A tyrosine on a helix of the target, a globin domain-containing protein from Pseudomonas, sat at the center of the site, with four side chains of a 94-residue minibinder gathered around it. No binding was measured here; every structure and every effect was predicted.

Target sequence: MTTTIPDNSPTNDAALLEETLEMVAERCEDLTPAVYRRFFTQCPPASGLFTIIDPDTPPMGCGQMLFEIISLLRDSAADKSYVPGYMQQIANEHLALQVNEQQLYTDFLNALNDTLAALMDDDWSPAHEQAWRRQITRLVSYLPQTDQ

Starting binder: MSRLSDVNSDRDRFLLRKIFFAAADFLRNGDSESLRDLVEEFAEDRDDLDEVLELILDFIAENKPELGDPGYFDEDEVRSQLREIFDEIKRERR

That tyrosine was target Tyr86, touched by Phe14, Arg17, Lys18 and Phe21 from the binder's first helix. The second helix met target Ser81 and Tyr82, and the third reached target Gln89. A script chose the binder swaps, applying each set to the template, meaning the best design so far.

Trial 1 combined p.Arg11Glu, p.Arg17Lys and p.Pro65Asp. Arg11 had grazed target Gln64 and Phe67, Arg17 had hydrogen-bonded to target Tyr86 and paired with Glu93, and Pro65 had no lasting contact. The set was predicted to improve binding and became the template. Lys17 kept only the packing on target Tyr86, while binder Ser34 gained a hydrogen bond to target Ser81. These contacts did not clearly explain the gain.

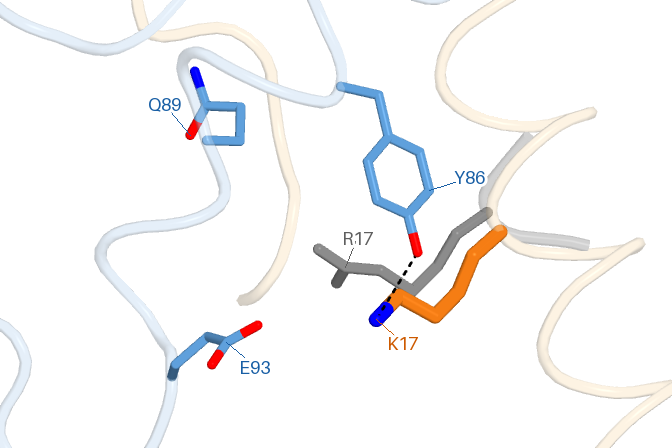
The p.Arg17Lys swap by target Tyr86, Gln89 and Glu93, with the old side chain gray, the new orange and the target blue. Each close-up shows one of several predicted models, with close polar atoms joined by dashes; the discussion ignores those that don't recur across predictions.

Trial 2 made p.Phe14Asn, replacing a ring that lay against target Phe67, Glu68, Ser71, Leu72 and Tyr86. The predicted effect was negative. Asparagine reached only the first two, suggesting that a small amide left this partly hydrophobic patch poorly covered.

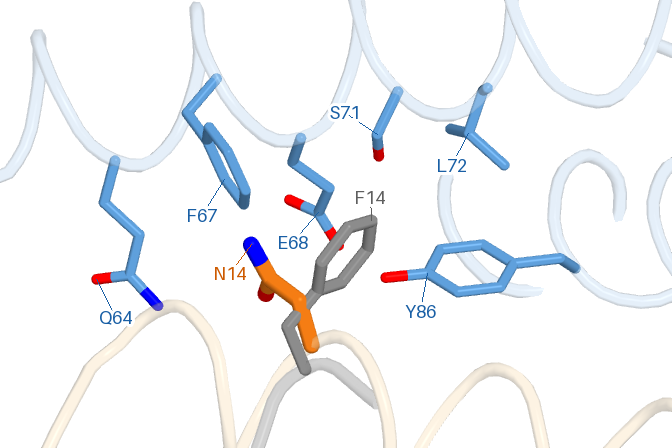
The p.Phe14Asn swap near target Phe67, Glu68 and Tyr86.

Trial 3 brought p.Asp6Ser, p.Ser34Asn and p.Asp37Glu. Loop residue Asp6 had no steady partner; on the second helix, Ser34 had hydrogen-bonded to target Ser81 and Asp37 had paired with target Lys80. The combination was computed to be favorable and was carried forward. Glu37 kept the salt bridge, and Asn34 rested on target Lys80 while bonding to the backbone of Ser81 and Tyr82. An amide suits exposed backbone, although its contribution was not isolated.

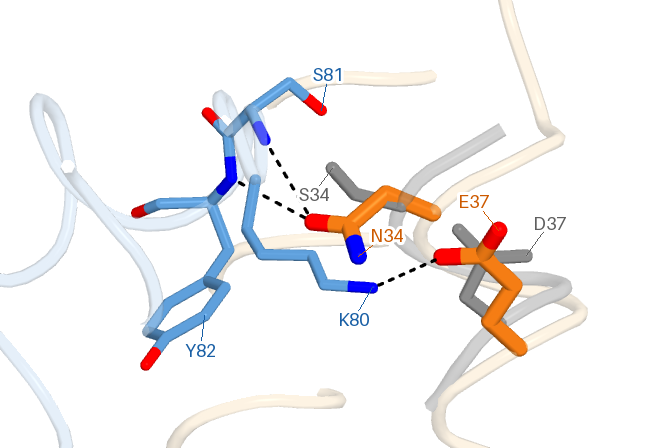
The p.Ser34Asn and p.Asp37Glu swaps beside target Lys80, Ser81 and Tyr82.

Trial 4 tried p.Lys18Arg, p.Ala22Ile and p.Leu38Arg. All three old residues had touched target Tyr82, Ala22 only faintly, and Lys18 had also bonded to target Ser71 and Asp75. Together the swaps were predicted to impair binding severely. Arg38 ended up near target Lys80, and binder Asn34 lost both backbone bonds, so repulsion between like charges may have disturbed this edge.

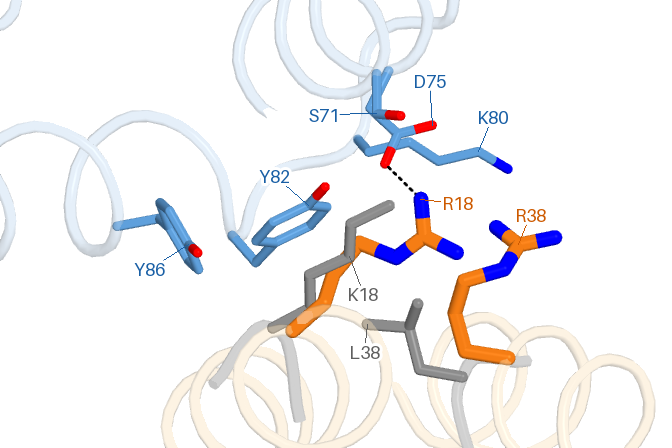
The p.Lys18Arg and p.Leu38Arg swaps near target Asp75, Lys80 and Tyr82.

In trial 5, p.Tyr72Gly removed a loop side chain with no stable target contact. The predicted effect was positive, and this became the template. Gly72 made no contact either, and binder Lys18 lost its bond to target Ser71, so the interface offered no explanation.

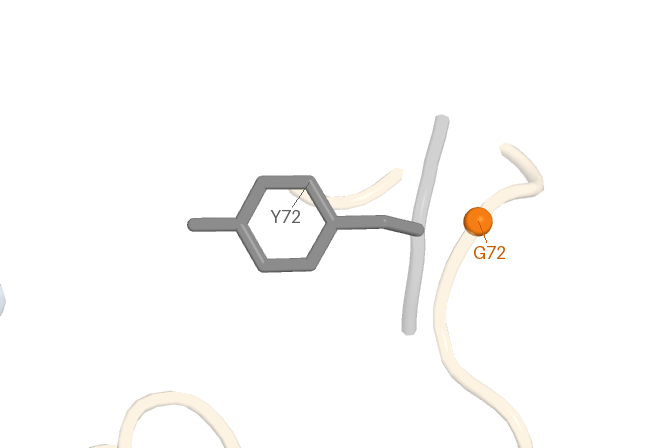
The p.Tyr72Gly swap, with no target residue close enough to draw.

Trial 6 joined p.Phe14Trp, p.Lys18Arg and p.Phe21Tyr. Phe14 had covered the target's Phe67 patch, Lys18 had paired with target Asp75, and Phe21 had lain across target Tyr82, Gly85, Tyr86 and Gln89. The result was computed to be strongly unfavorable. The binder shifted, Tyr21 left target Tyr82 and Gly85, and binder Asp25 lost its bond to target Ser81. Perhaps the larger side chains could not all fit the original arrangement.

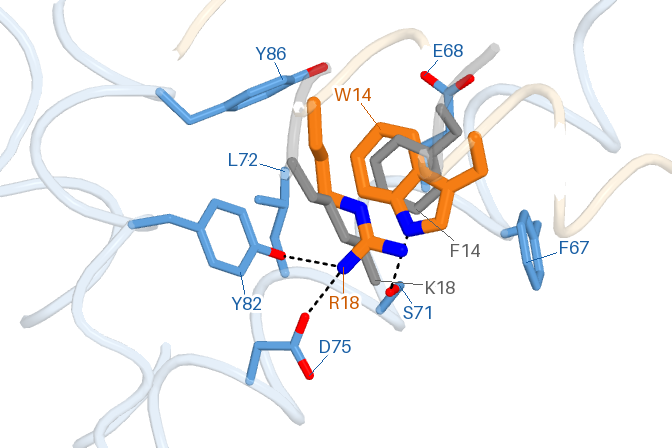
The p.Phe14Trp and p.Lys18Arg swaps near target Phe67, Ser71, Asp75 and Tyr82.

Trial 7 applied p.Phe14His, p.Lys17Asn and p.Phe21Ser to three residues touching target Tyr86. The predicted effect was sharply negative. The binder could no longer be placed reliably, plausibly because so much nonpolar surface had gone.

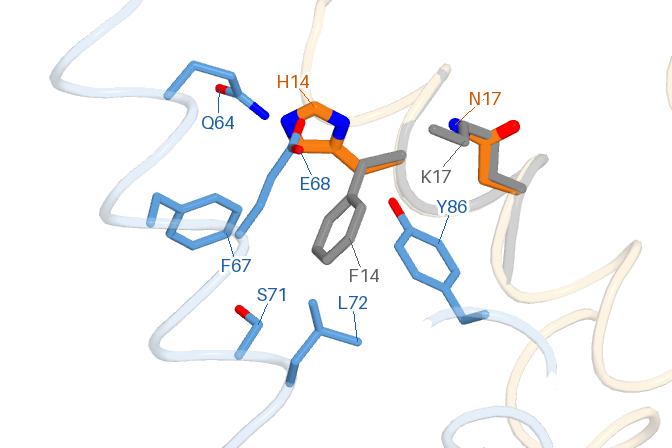
The p.Phe14His and p.Lys17Asn swaps, overlaid on the earlier pose, near target Phe67 and Tyr86.

Trial 8 grouped p.Phe14Asn, p.Lys18Arg and p.Glu66Ser. Phe14 had spanned target Phe67 and Tyr86, Lys18 had met target Asp75 and Tyr82, and the Glu66 backbone had bonded to target Gln89. This was predicted to impair binding. Ser66 kept that bond, and Arg18 kept the salt bridge but approached target Lys80. Asn14 again covered less surface, a likely contributor given trial 2.

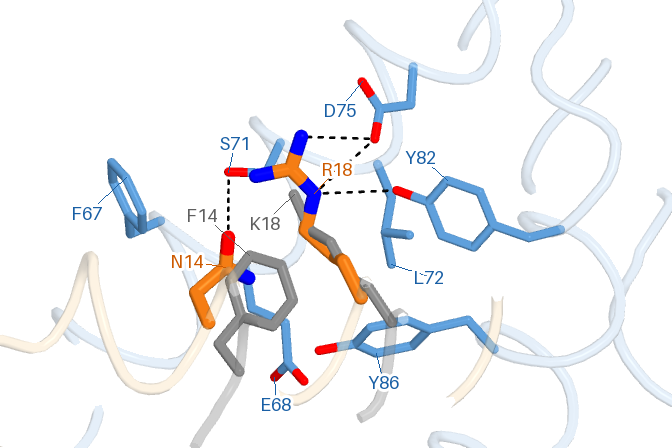
The p.Lys18Arg and p.Phe14Asn swaps beside target Phe67, Ser71, Asp75 and Tyr82.

Trial 9 made p.Lys17Ser, p.Lys18Ile and p.Glu66Tyr, at positions that had contacted target Tyr86, Asp75 and Gln89, respectively. The set was computed to be highly unfavorable. No dependable pose emerged, so blaming the loss of the two lysines would be conjecture.

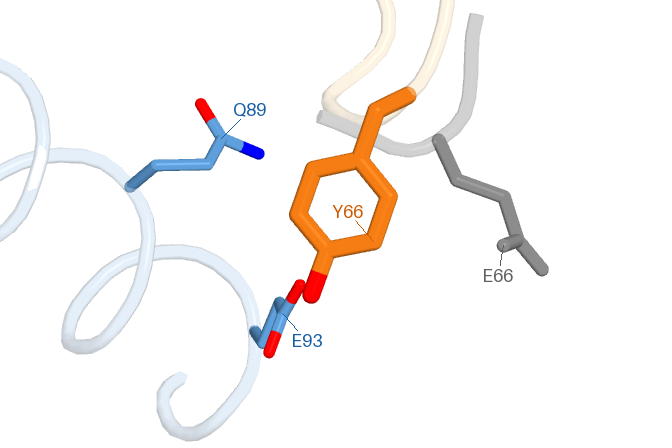
The p.Glu66Tyr swap, overlaid on the earlier pose, near target Gln89 and Glu93.

Trial 10 tested p.Lys17Ile alone, where lysine had leaned on target Tyr86. It was predicted to impair binding greatly, and the binder's placement became uncertain. One lost contact hardly explained this; possibly a rigid, beta-branched residue fitted poorly where flexible, positively charged lysine and arginine had sat.

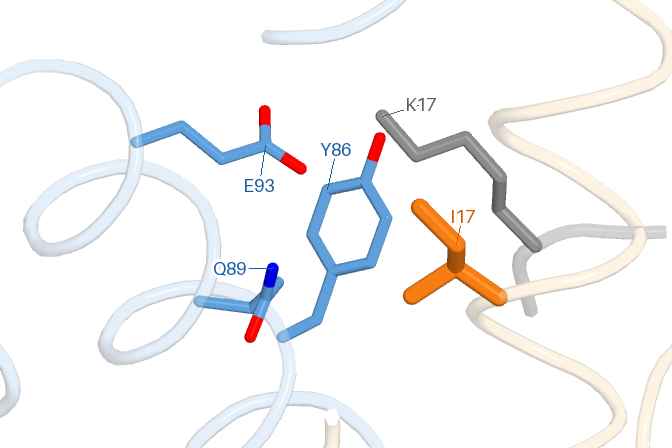
The p.Lys17Ile swap near target Tyr86, Gln89 and Glu93.

Trial 11 combined p.Asp10Ala, p.Glu37Asp and p.Leu67Met. Asp10 had touched target Gln64, Glu37 had paired with target Lys80, and the Leu67 backbone had bonded to target Gln89. The predicted effect was negative. The first two contacts survived, while Met67 traded the hydrogen bond for packing, a difference too small to establish a cause.

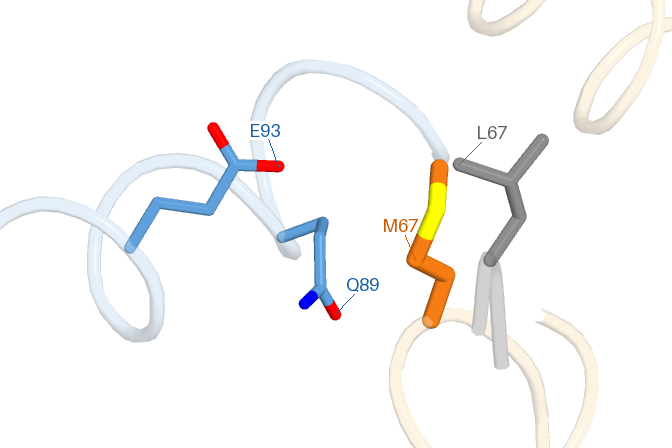
The p.Leu67Met swap beside target Gln89 and Glu93.

Trial 12, p.Phe14Ser, replaced the ring lying between target Phe67 and Tyr86. It was computed to be very unfavorable. Serine offered only a hydrogen bond to target Tyr86, the binder moved, and its Asp25 lost the bond to target Ser81. The ring's bulk probably helped seat the whole helix.

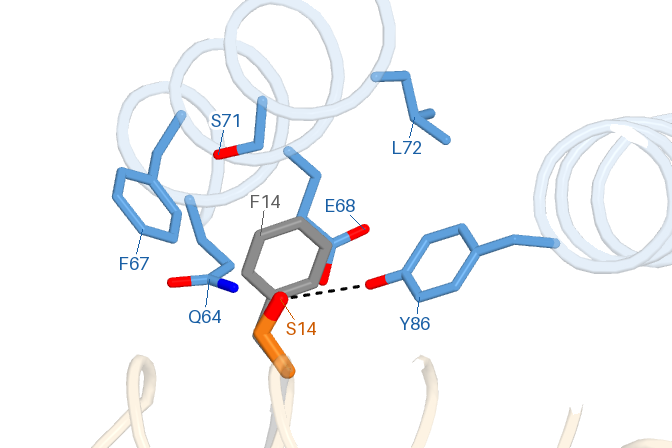
The p.Phe14Ser swap near target Phe67, Ser71 and Tyr86.

Trial 13 introduced p.Ala22Tyr, p.Asp25Gly and p.Glu37Val. Ala22 had brushed target Tyr82, Asp25 had bonded to target Ser81, and Glu37 had paired with target Lys80. A large negative effect was predicted. Both polar links vanished, and in a shifted pose Tyr22 took over target Tyr82 and Gly85 from binder Phe21, suggesting that the two rings competed for one surface.

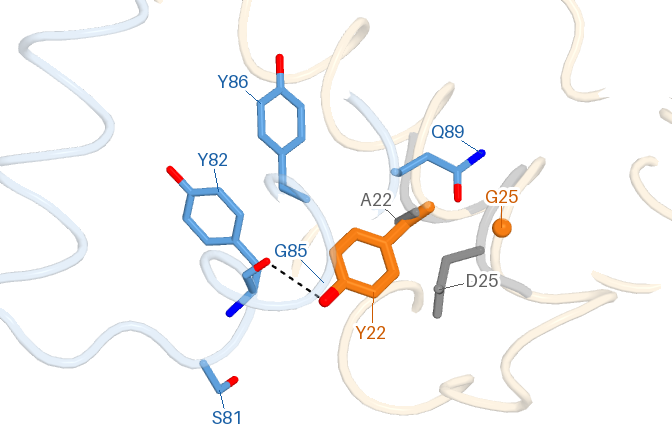
The p.Ala22Tyr and p.Asp25Gly swaps near target Ser81, Tyr82 and Gly85, with the old binder overlaid on the new pose.

Trial 14 comprised p.Glu11Leu, p.Phe14Tyr and p.Lys18Phe. Glu11 had skimmed target Gln64 and Phe67, Phe14 had covered the adjoining patch, and Lys18 had paired with target Asp75. These swaps were predicted to impair binding markedly. Leu11 and Phe18 added packing, but the salt bridge went, the binder shifted, and its Asn34 lost its hydrogen bonds. Extra hydrophobic contact apparently could not replace those polar links.

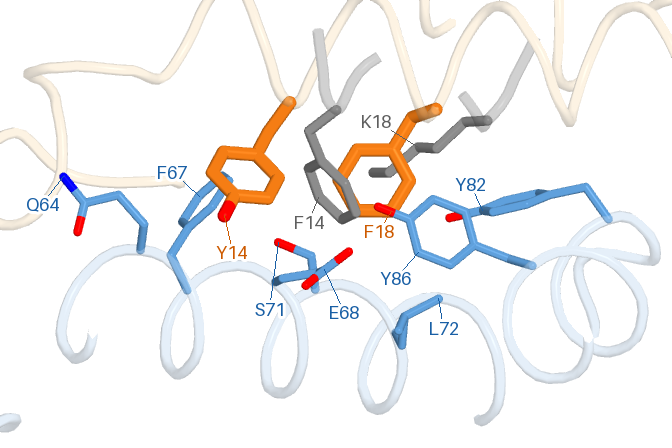
The p.Phe14Tyr and p.Lys18Phe swaps near target Phe67, Leu72, Tyr82 and Tyr86.

In trial 15, p.Glu37Tyr replaced the acidic partner of target Lys80. The swap was computed to be unfavorable. Tyrosine lay against that lysine without balancing its charge, and binder Asn34 lost both backbone bonds, as though the salt bridge had steadied them.

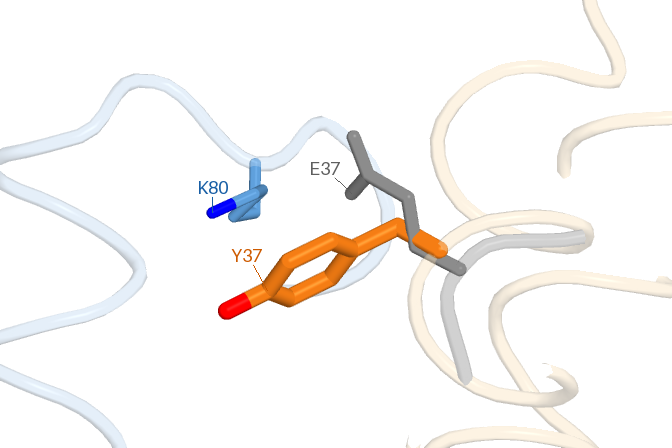
The p.Glu37Tyr swap beside target Lys80.

Trial 16 made p.Phe21Gln, where the ring had covered target Tyr82, Gly85, Tyr86 and Gln89. The predicted effect was strongly negative. Gln21 hydrogen-bonded to target Gln89 but left Tyr82, and binder Glu66 lost its backbone bond. Glycine leaves an open spot on a helix, and a flat nonpolar ring probably filled it better.

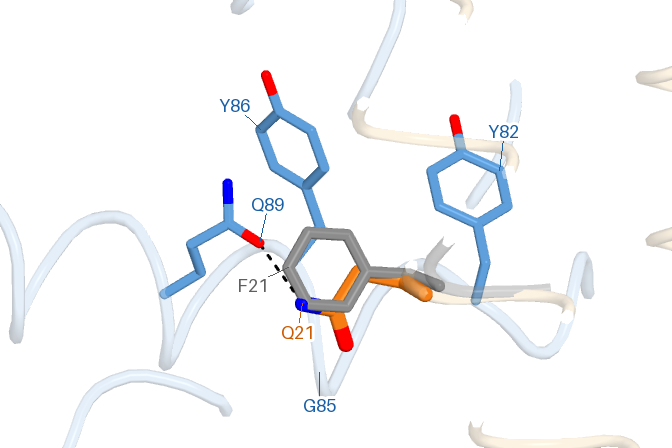
The p.Phe21Gln swap near target Tyr82, Gly85, Tyr86 and Gln89.

Trial 17 combined p.Phe14Asn, p.Asn34Gln and p.Leu67Thr, whose old residues had contacted the target's Phe67 patch, Ser81 loop and Gln89, respectively. The set was computed to be strongly unfavorable. Gln34 preserved the loop contacts, but binder positions 66 and 67 both lost their bonds to target Gln89, which may have compounded the missing ring.

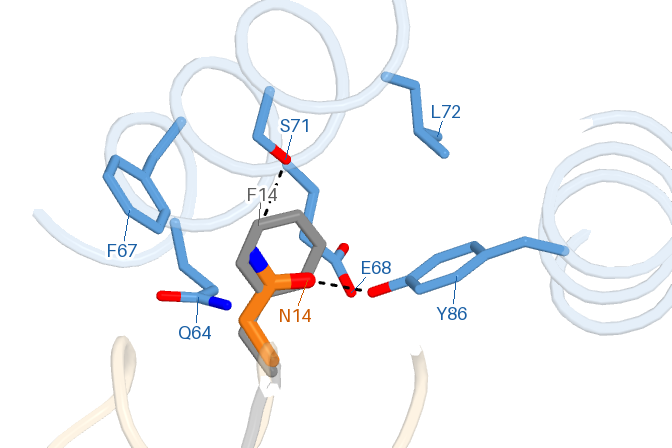
The p.Phe14Asn swap beside target Phe67, Ser71 and Tyr86.

The best design was the template from trial 5, predicted to bind far better than the start. It carried p.Asp6Ser, p.Arg11Glu, p.Arg17Lys, p.Ser34Asn, p.Asp37Glu, p.Pro65Asp and p.Tyr72Gly.

Final binder: MSRLSSVNSDEDRFLLKKIFFAAADFLRNGDSENLRELVEEFAEDRDDLDEVLELILDFIAENKDELGDPGGFDEDEVRSQLREIFDEIKRERR

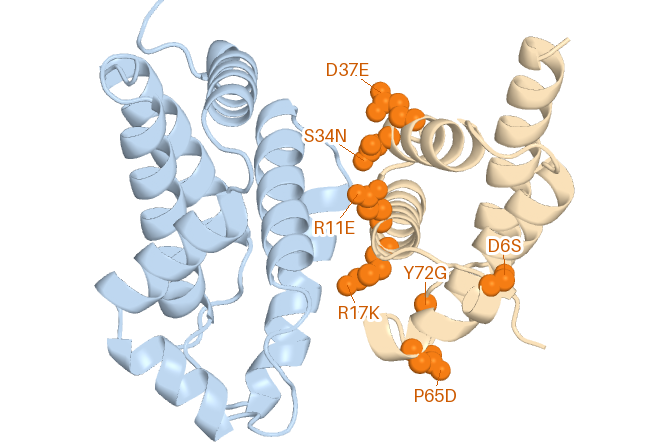
The final complex, with the target pale blue, the binder pale orange and side chains differing from the start as orange spheres.

For this target, the predictions favored phenylalanines at binder positions 14 and 21, flanking target Tyr86, and a long, flexible lysine at 17; single swaps supported all three. Around that core they favored an acid at 37 facing target Lys80. With less direct evidence, they also favored binder Lys18 facing target Asp75, binder Asp25 and Asn34 bonding around target Ser81, and the backbone of positions 66 and 67 reaching target Gln89. They argued against smaller polar residues in place of either ring, isoleucine at 17 and tyrosine at 37. Combined swaps further cautioned against enlarging several core residues at once, adding bulk at 22, or bringing positive charge near target Lys80.